Nanobody design against Kirola-like from Chenopodioideae

Target sequence: MAQLQRVEGQTQLKCDADKFFDVWARKTFLVSKMCPQKFPKIELKNGSCWDKVNSVYVWNYAICDIGEKAKVKTRVEEVDEENRFVRYSYHGGLIMKKYYKTFNSKIQATPNCEGCSVKWSFEYEKMREDAPEPNMYIDFLLATARDVGACLCDA

Starting nanobody, numbered sequentially along the chain: QVQLVESGGGLVQAGGSLRLSCAASGFTLDDYYTAWYRQAPGKEREWVAAINSRSGSTRYADSVKGRFTISRDNAKNTVYLQMNSLKPEDTAVYYCNVWAIDERGRYLDYWGQGTQVTVSA

Computed backbone of the complex, before any changes:
Amino acid sequence: MAQLQRVEGQTQLKCDADKFFDVWARKTFLVSKMCPQKFPKIELKNGSCWDKVNSVYVWNYAICDIGEKAKVKTRVEEVDEENRFVRYSYHGGLIMKKYYKTFNSKIQATPNCEGCSVKWSFEYEKMREDAPEPNMYIDFLLATARDVGACLCDA
Amino acid sequence: QVQLVESGGGLVQAGGSLRLSCAASGFTLDDYYTAWYRQAPGKEREWVAAINSRSGSTRYADSVKGRFTISRDNAKNTVYLQMNSLKPEDTAVYYCNVWAIDERGRYLDYWGQGTQVTVSA
Repeated sequence: MAQLQRVEGQTQLKCDADKFFDVWARKTFLVSKMCPQKFPKIELKNGSCWDKVNSVYVWNYAICDIGEKAKVKTRVEEVDEENRFVRYSYHGGLIMKKYYKTFNSKIQATPNCEGCSVKWSFEYEKMREDAPEPNMYIDFLLATARDVGACLCDA
Repeated sequence: QVQLVESGGGLVQAGGSLRLSCAASGFTLDDYYTAWYRQAPGKEREWVAAINSRSGSTRYADSVKGRFTISRDNAKNTVYLQMNSLKPEDTAVYYCNVWAIDERGRYLDYWGQGTQVTVSA
């Protein structure tokens, strides 16, 4: 019954693509400093590092529009320096386990003349056909990217 | 050598105002982000406000928007938090936090010892 599905969204930032990518690739704790309303806390799990593939993070997030405060656990599956993307698999979180059999995400920064274009994409399998589409989480993550980008432009 | 000293806390009645100061020594605030956090008894520390010392850009937690104002005086190497229309739920220890990414990409993160704010009903 599970079908692999995809959603994505993108936003234009004025910050440098390499600086933006560096946050997600090696300094993910900065998201909680740059965007503390959306991500009050990001935790390293035992044996993990901010700059290593296979590291496990617990993201404490808050989506004020829907009153959602929750945790999600991710593993870093891939860091591509040449194409400036990071890919995560999702391994915990009550909402993720309720609706999704598998859930993966990717963030990519692509340089352009105005700064960089940032794309978030999800690839997932619903546990149930009536599971909601995760589009609002794309919107939330794009808003986070804009907050991070604004902080990096001010540097 | 690096120090952040908060001051200006105290006891105030609901509806009142306080101005917190965070004086930095051992470094210059010009290239740093400054934030105020607070921690109420039995609760986790929460972010309140931030200012980018170079650009002057400010951000606020939803719970304090319109009531609190963060500002800076670079000549005095000091950041302020003006707190108006105080509520009992604003009672907490308020911490000054200064952080940056230096030119080598290293993360710098400094915290003060905190100043108590108590808002009585």

All structures here are computed, and every binding outcome is a prediction drawn from them rather than a measurement.

1. Gly105→Ser changes a CDR3 residue whose backbone hydrogen-bonds to target Lys27. Relative to the starting design, predicted binding is about unchanged, and Gly105 stays. Serine keeps the bond, probably because it needs no particular side chain, although binder Ser55 loses its hydrogen bond to target Asp154.

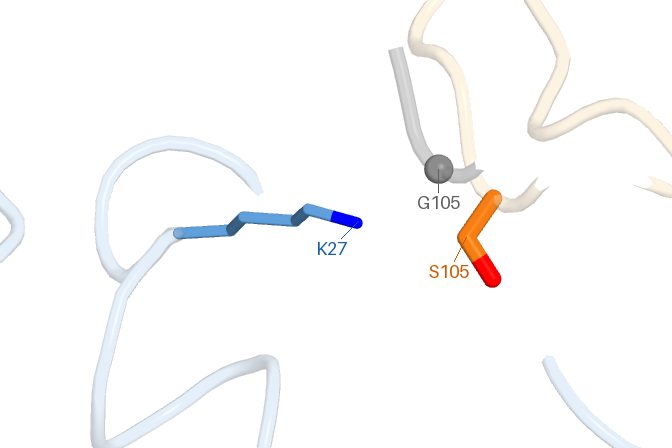
Gly105→Ser beside target Lys27, with the old side chain gray, the new one orange and target residues blue in all close-ups. The close-ups each come from a single predicted structure, whose polar contacts are dashed; a bond that most other predictions lack is treated as absent in the text.

2. Arg59→Gly removes a CDR2 side chain that hydrogen-bonds to the backbone of target Met34. In silico this looks like a large downgrade, so the mutation is dropped. No reliable pose emerges, suggesting that arginine's long reach helps anchor the nanobody.

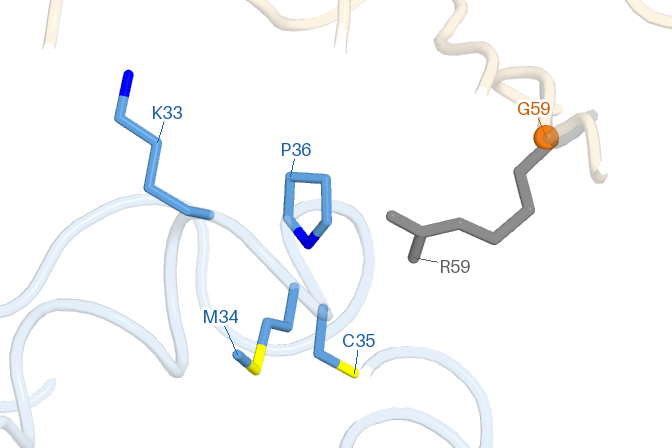
Arg59→Gly laid onto the earlier pose, with target Lys33, Met34, Cys35 and Pro36.

3. Arg59→Glu reverses the charge of the same partner of target Met34. The target is expected to be bound far worse than by the working design, which keeps arginine. The pose is again uncertain. Glutamate cannot donate a hydrogen bond to a backbone carbonyl, which is arginine's likely role.

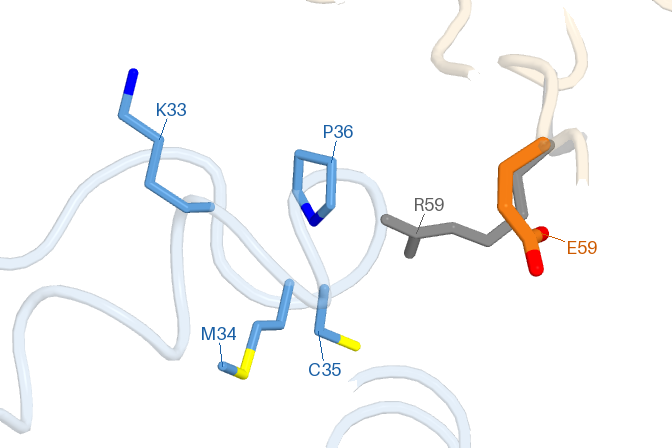
Arg59→Glu laid onto the earlier pose, with target Lys33, Met34, Cys35 and Pro36.

4. Tyr33→Glu replaces a CDR1 ring that rests on target Cys151 and hydrogen-bonds to its backbone. Applied to the working design, it disfavors predicted binding and is discarded. Glu33 finds no lasting contact, and binder Ser55 loses its bond to target Asp154. The missing ring and a new negative charge near that aspartate may both contribute.

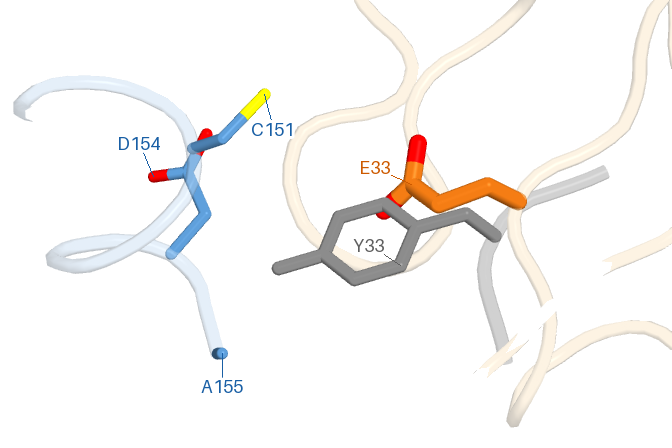
Tyr33→Glu with target Cys151, Asp154 and Ala155.

5. Asn97→Tyr enlarges a CDR3 residue that hydrogen-bonds to target Lys33. Predicted binding deteriorates, and Asn97 stays. Tyrosine only grazes the lysine, which also loses its salt bridge to binder Asp109. New contacts from binder Tyr33 to target Asp154 and binder Asp62 to target Gln37 do not compensate. The ring probably disturbs the lysine's polar surroundings.

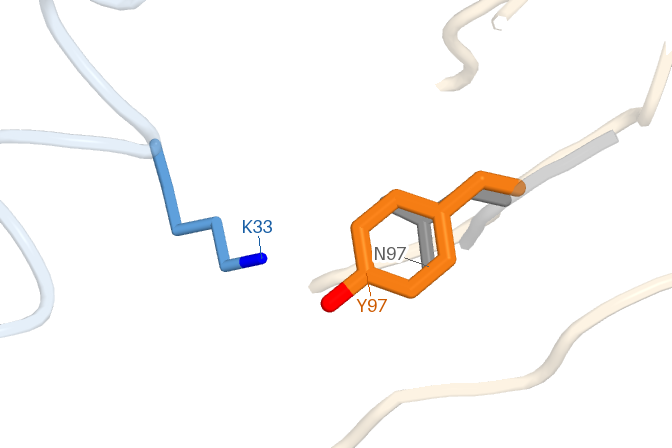
Asn97→Tyr with target Lys33.

6. Asp31→Asn neutralizes a CDR1 residue with no consistent target contact. Computationally it looks like an upgrade, and this becomes the working design. Asn31 hydrogen-bonds to the backbone of target Asp154. Binder Tyr33 trades its bond to the target Cys151 backbone for one to Asp154, while binder Asp62 packs against target Gln37 and bonds to it through its own backbone. The amide likely helps by supplying a donor and removing a negative charge near an acidic residue.

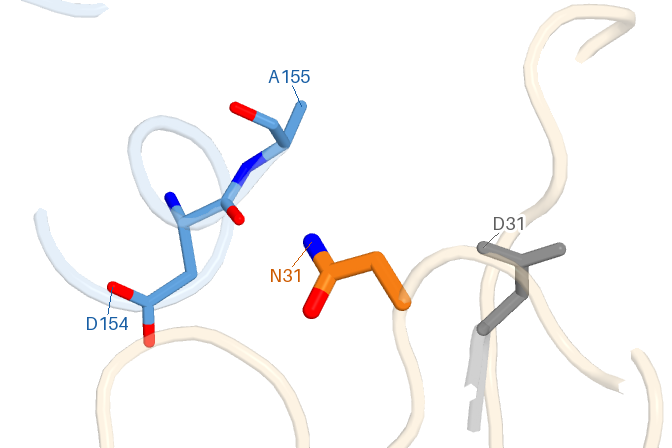
Asp31→Asn with target Asp154 and Ala155.

7. Arg59→Val puts a short, branched side chain in place of the CDR2 donor to the target Met34 backbone. The model has the target bound worse than by the working design, so arginine remains. Valine merely brushes target Pro36 and Gln37. Binder Asn31, Asn52 and Ser55 lose contacts with target Asp154, and binder Glu44 ends up near the like-charged target Glu43. Without arginine's bond, the nanobody seems to sit differently.

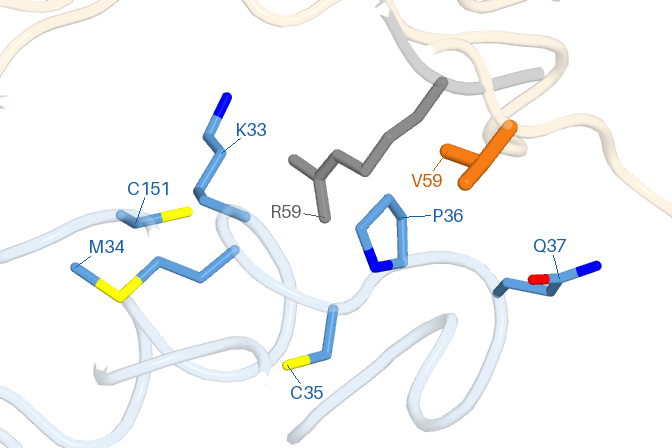
Arg59→Val with target Lys33 through Gln37 and Cys151.

8. Ile101→Leu reshapes a CDR3 side chain lying against target Leu30. The mutation is predicted to be binding-neutral and is not carried forward. Leucine covers the same residue, so this hydrophobic contact apparently accepts either branching pattern.

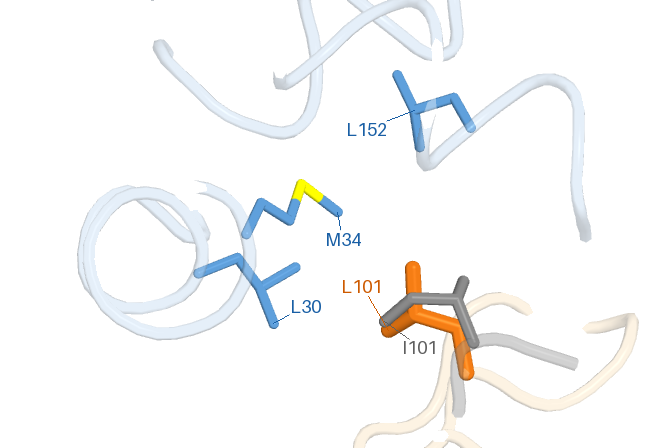
Ile101→Leu with target Leu30, Met34 and Leu152.

9. Asp109→Tyr replaces the CDR3 acid that forms a salt bridge with target Lys33. Relative to the working design, predicted binding deteriorates sharply, and the mutation is dropped. Tyr109 makes no stable contact. Binder Asn31, Tyr33 and Ser55 lose their hydrogen bonds to target Asp154, although binder Asn52 gains one and binder Arg59 meets target Asp147. Losing the charge pair plausibly unsettles the wider interface.

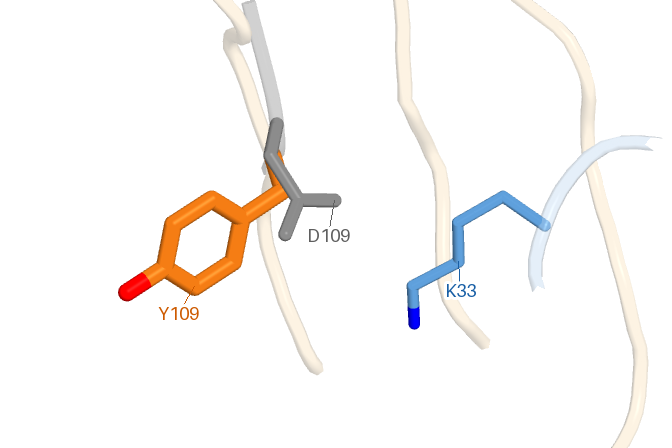
Asp109→Tyr with target Lys33.

10. Asn52→Arg lengthens a CDR2 residue that packs against target Asp154. In silico it looks like a wash, and Asn52 stays. Arginine hydrogen-bonds to the backbone of target Cys151 rather than pairing with the aspartate, and binder Tyr33 loses its bond to Asp154. Gain and loss may simply cancel.

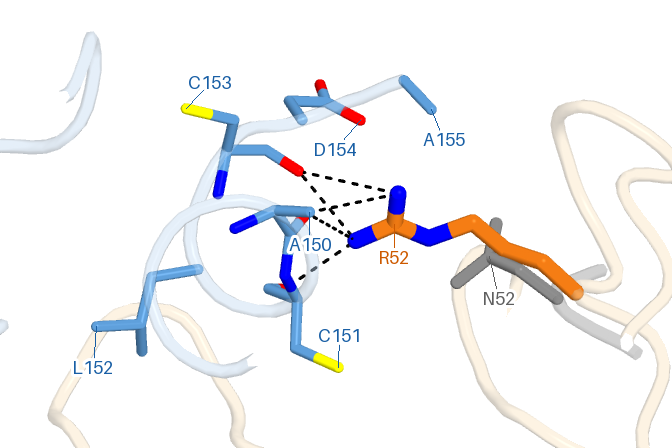
Asn52→Arg with target Ala150 through Ala155.

11. Asn31→Leu swaps the CDR1 amide bonded to the target Asp154 backbone for a hydrocarbon of similar size. The target is expected to be bound worse, so Asn31 is retained. Leucine has no persistent contact, and binder Tyr33 switches its bond from Asp154 back to the target Cys151 backbone. Since leucine is also uncharged, asparagine's advantage probably involves its hydrogen bond and not just neutrality.

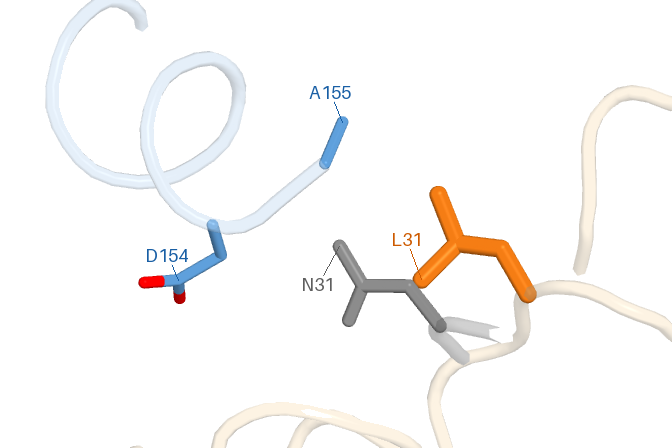
Asn31→Leu with target Asp154 and Ala155.

12. Asp109→Ser puts a small polar residue in place of the CDR3 salt-bridge partner of target Lys33. This disfavors predicted binding and is discarded. Serine makes no lasting contact, though binder Tyr33 regains its bond to the target Cys151 backbone and packs against Asp154. With both a small and a large neutral residue falling short, the negative charge appears to be what matters.

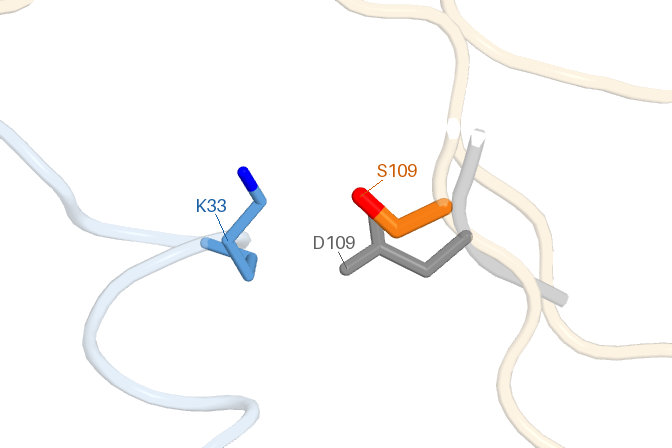
Asp109→Ser with target Lys33.

13. Trp99→Tyr shrinks a CDR3 aromatic that lies against target Lys33 and Met34. Predicted binding deteriorates greatly, and Trp99 stays. The complex has no dependable pose, so new contacts cannot be read. Tryptophan's broader double ring may be needed to cover the methionine and the lysine's hydrocarbon stem.

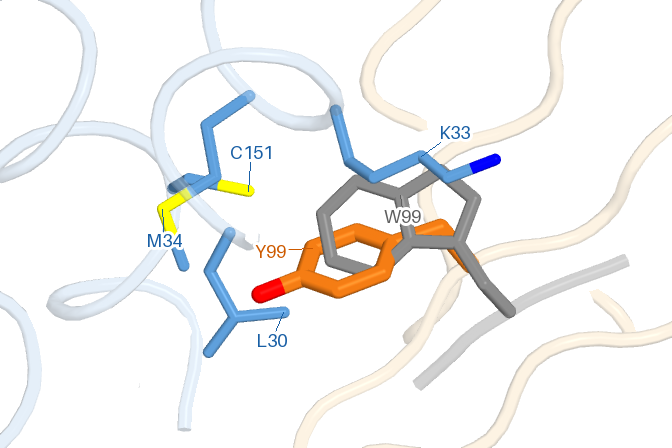
Trp99→Tyr with target Leu30, Lys33, Met34 and Cys151.

14. Leu108→Phe enlarges a CDR3 residue with no consistent target contact. Computationally it looks like an upgrade and joins Asn31 in the working design. Phe108 makes no steady contact either, while binder Tyr33 now packs against target Asp154. The contacts do little to explain the gain, though the ring might support the shape of the loop.

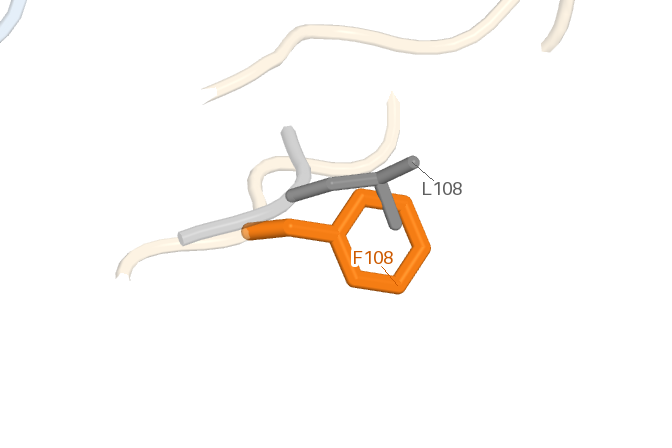
Close-up of Leu108→Phe, with no target residue near enough to draw.

15. Asn97→Phe replaces the CDR3 amide bonded to target Lys33 with a nonpolar ring. The target is predicted to be bound far worse than by the working design, which keeps Asn97. Phenylalanine packs against the lysine, and binder Trp99 gains contact with target Leu30. However, binder Asn31 loses its bond to target Asp154, Tyr33 its packing there, and binder Asp62 its backbone bond to target Gln37. As with tyrosine, a bulky ring seems a poor substitute for a compact hydrogen-bond partner.

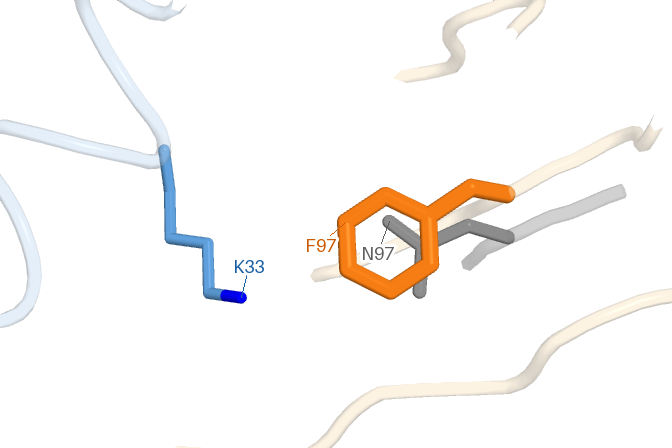
Asn97→Phe with target Lys33.

16. Tyr33→Arg replaces the CDR1 ring that now both packs against and hydrogen-bonds to target Cys151 and Asp154. The mutation disfavors predicted binding and is dropped. Arginine keeps only the packing on Cys151 and forms no salt bridge with Asp154. Binder Asn52 and the Ser55 backbone gain bonds to Asp154 and binder Trp99 reaches Cys151, but binder Asn31 loses its bond and Asp62 its packing on target Gln37. Neither charge matches tyrosine here, probably because its ring and hydroxyl work together.

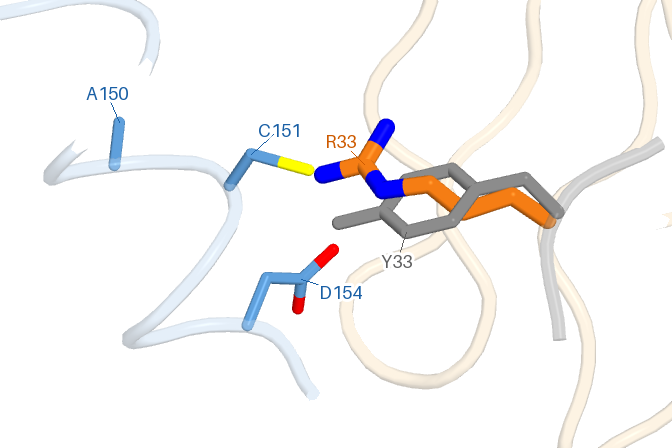
Tyr33→Arg with target Ala150, Cys151 and Asp154.

The best design overall carries Asp31→Asn and Leu108→Phe. It has a confidently modelled interface and is predicted to bind far better than the starting nanobody.

Final sequence: QVQLVESGGGLVQAGGSLRLSCAASGFTLDNYYTAWYRQAPGKEREWVAAINSRSGSTRYADSVKGRFTISRDNAKNTVYLQMNSLKPEDTAVYYCNVWAIDERGRYFDYWGQGTQVTVSA

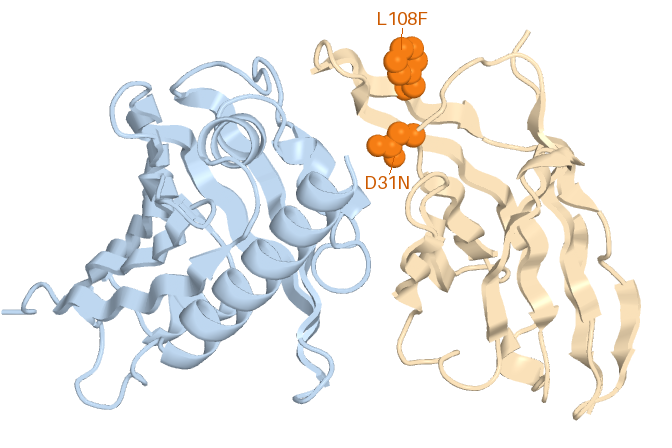
The final complex, with the target pale blue, the binder pale orange and the side chains that differ from the start as orange spheres.

The predictions favor a binder that surrounds target Lys33 with a negative charge at position 109, a compact amide at 97 and tryptophan at 99, which also covers target Met34. They favor the long donor Arg59 for the Met34 backbone. Around target Cys151 and Asp154, they prefer tyrosine at binder position 33 and asparagine at 31. Phenylalanine is preferred to leucine at 108, apparently indirectly.

There is some latitude elsewhere in the binder: isoleucine or leucine at 101, glycine or serine at 105, and asparagine or arginine at 52. Its other contacts remain untested, including Glu44 with target Lys41, Trp47 with Pro36 and Gln37, Ser55 with Asp154, Asp62 with Gln37, and Tyr107 with Phe29 and Leu30. The predictions argue against aromatic rings at 97, a smaller ring at 99, losing the charge at 109 or the arginine at 59, either charge at 33, and an acidic or hydrophobic side chain at 31.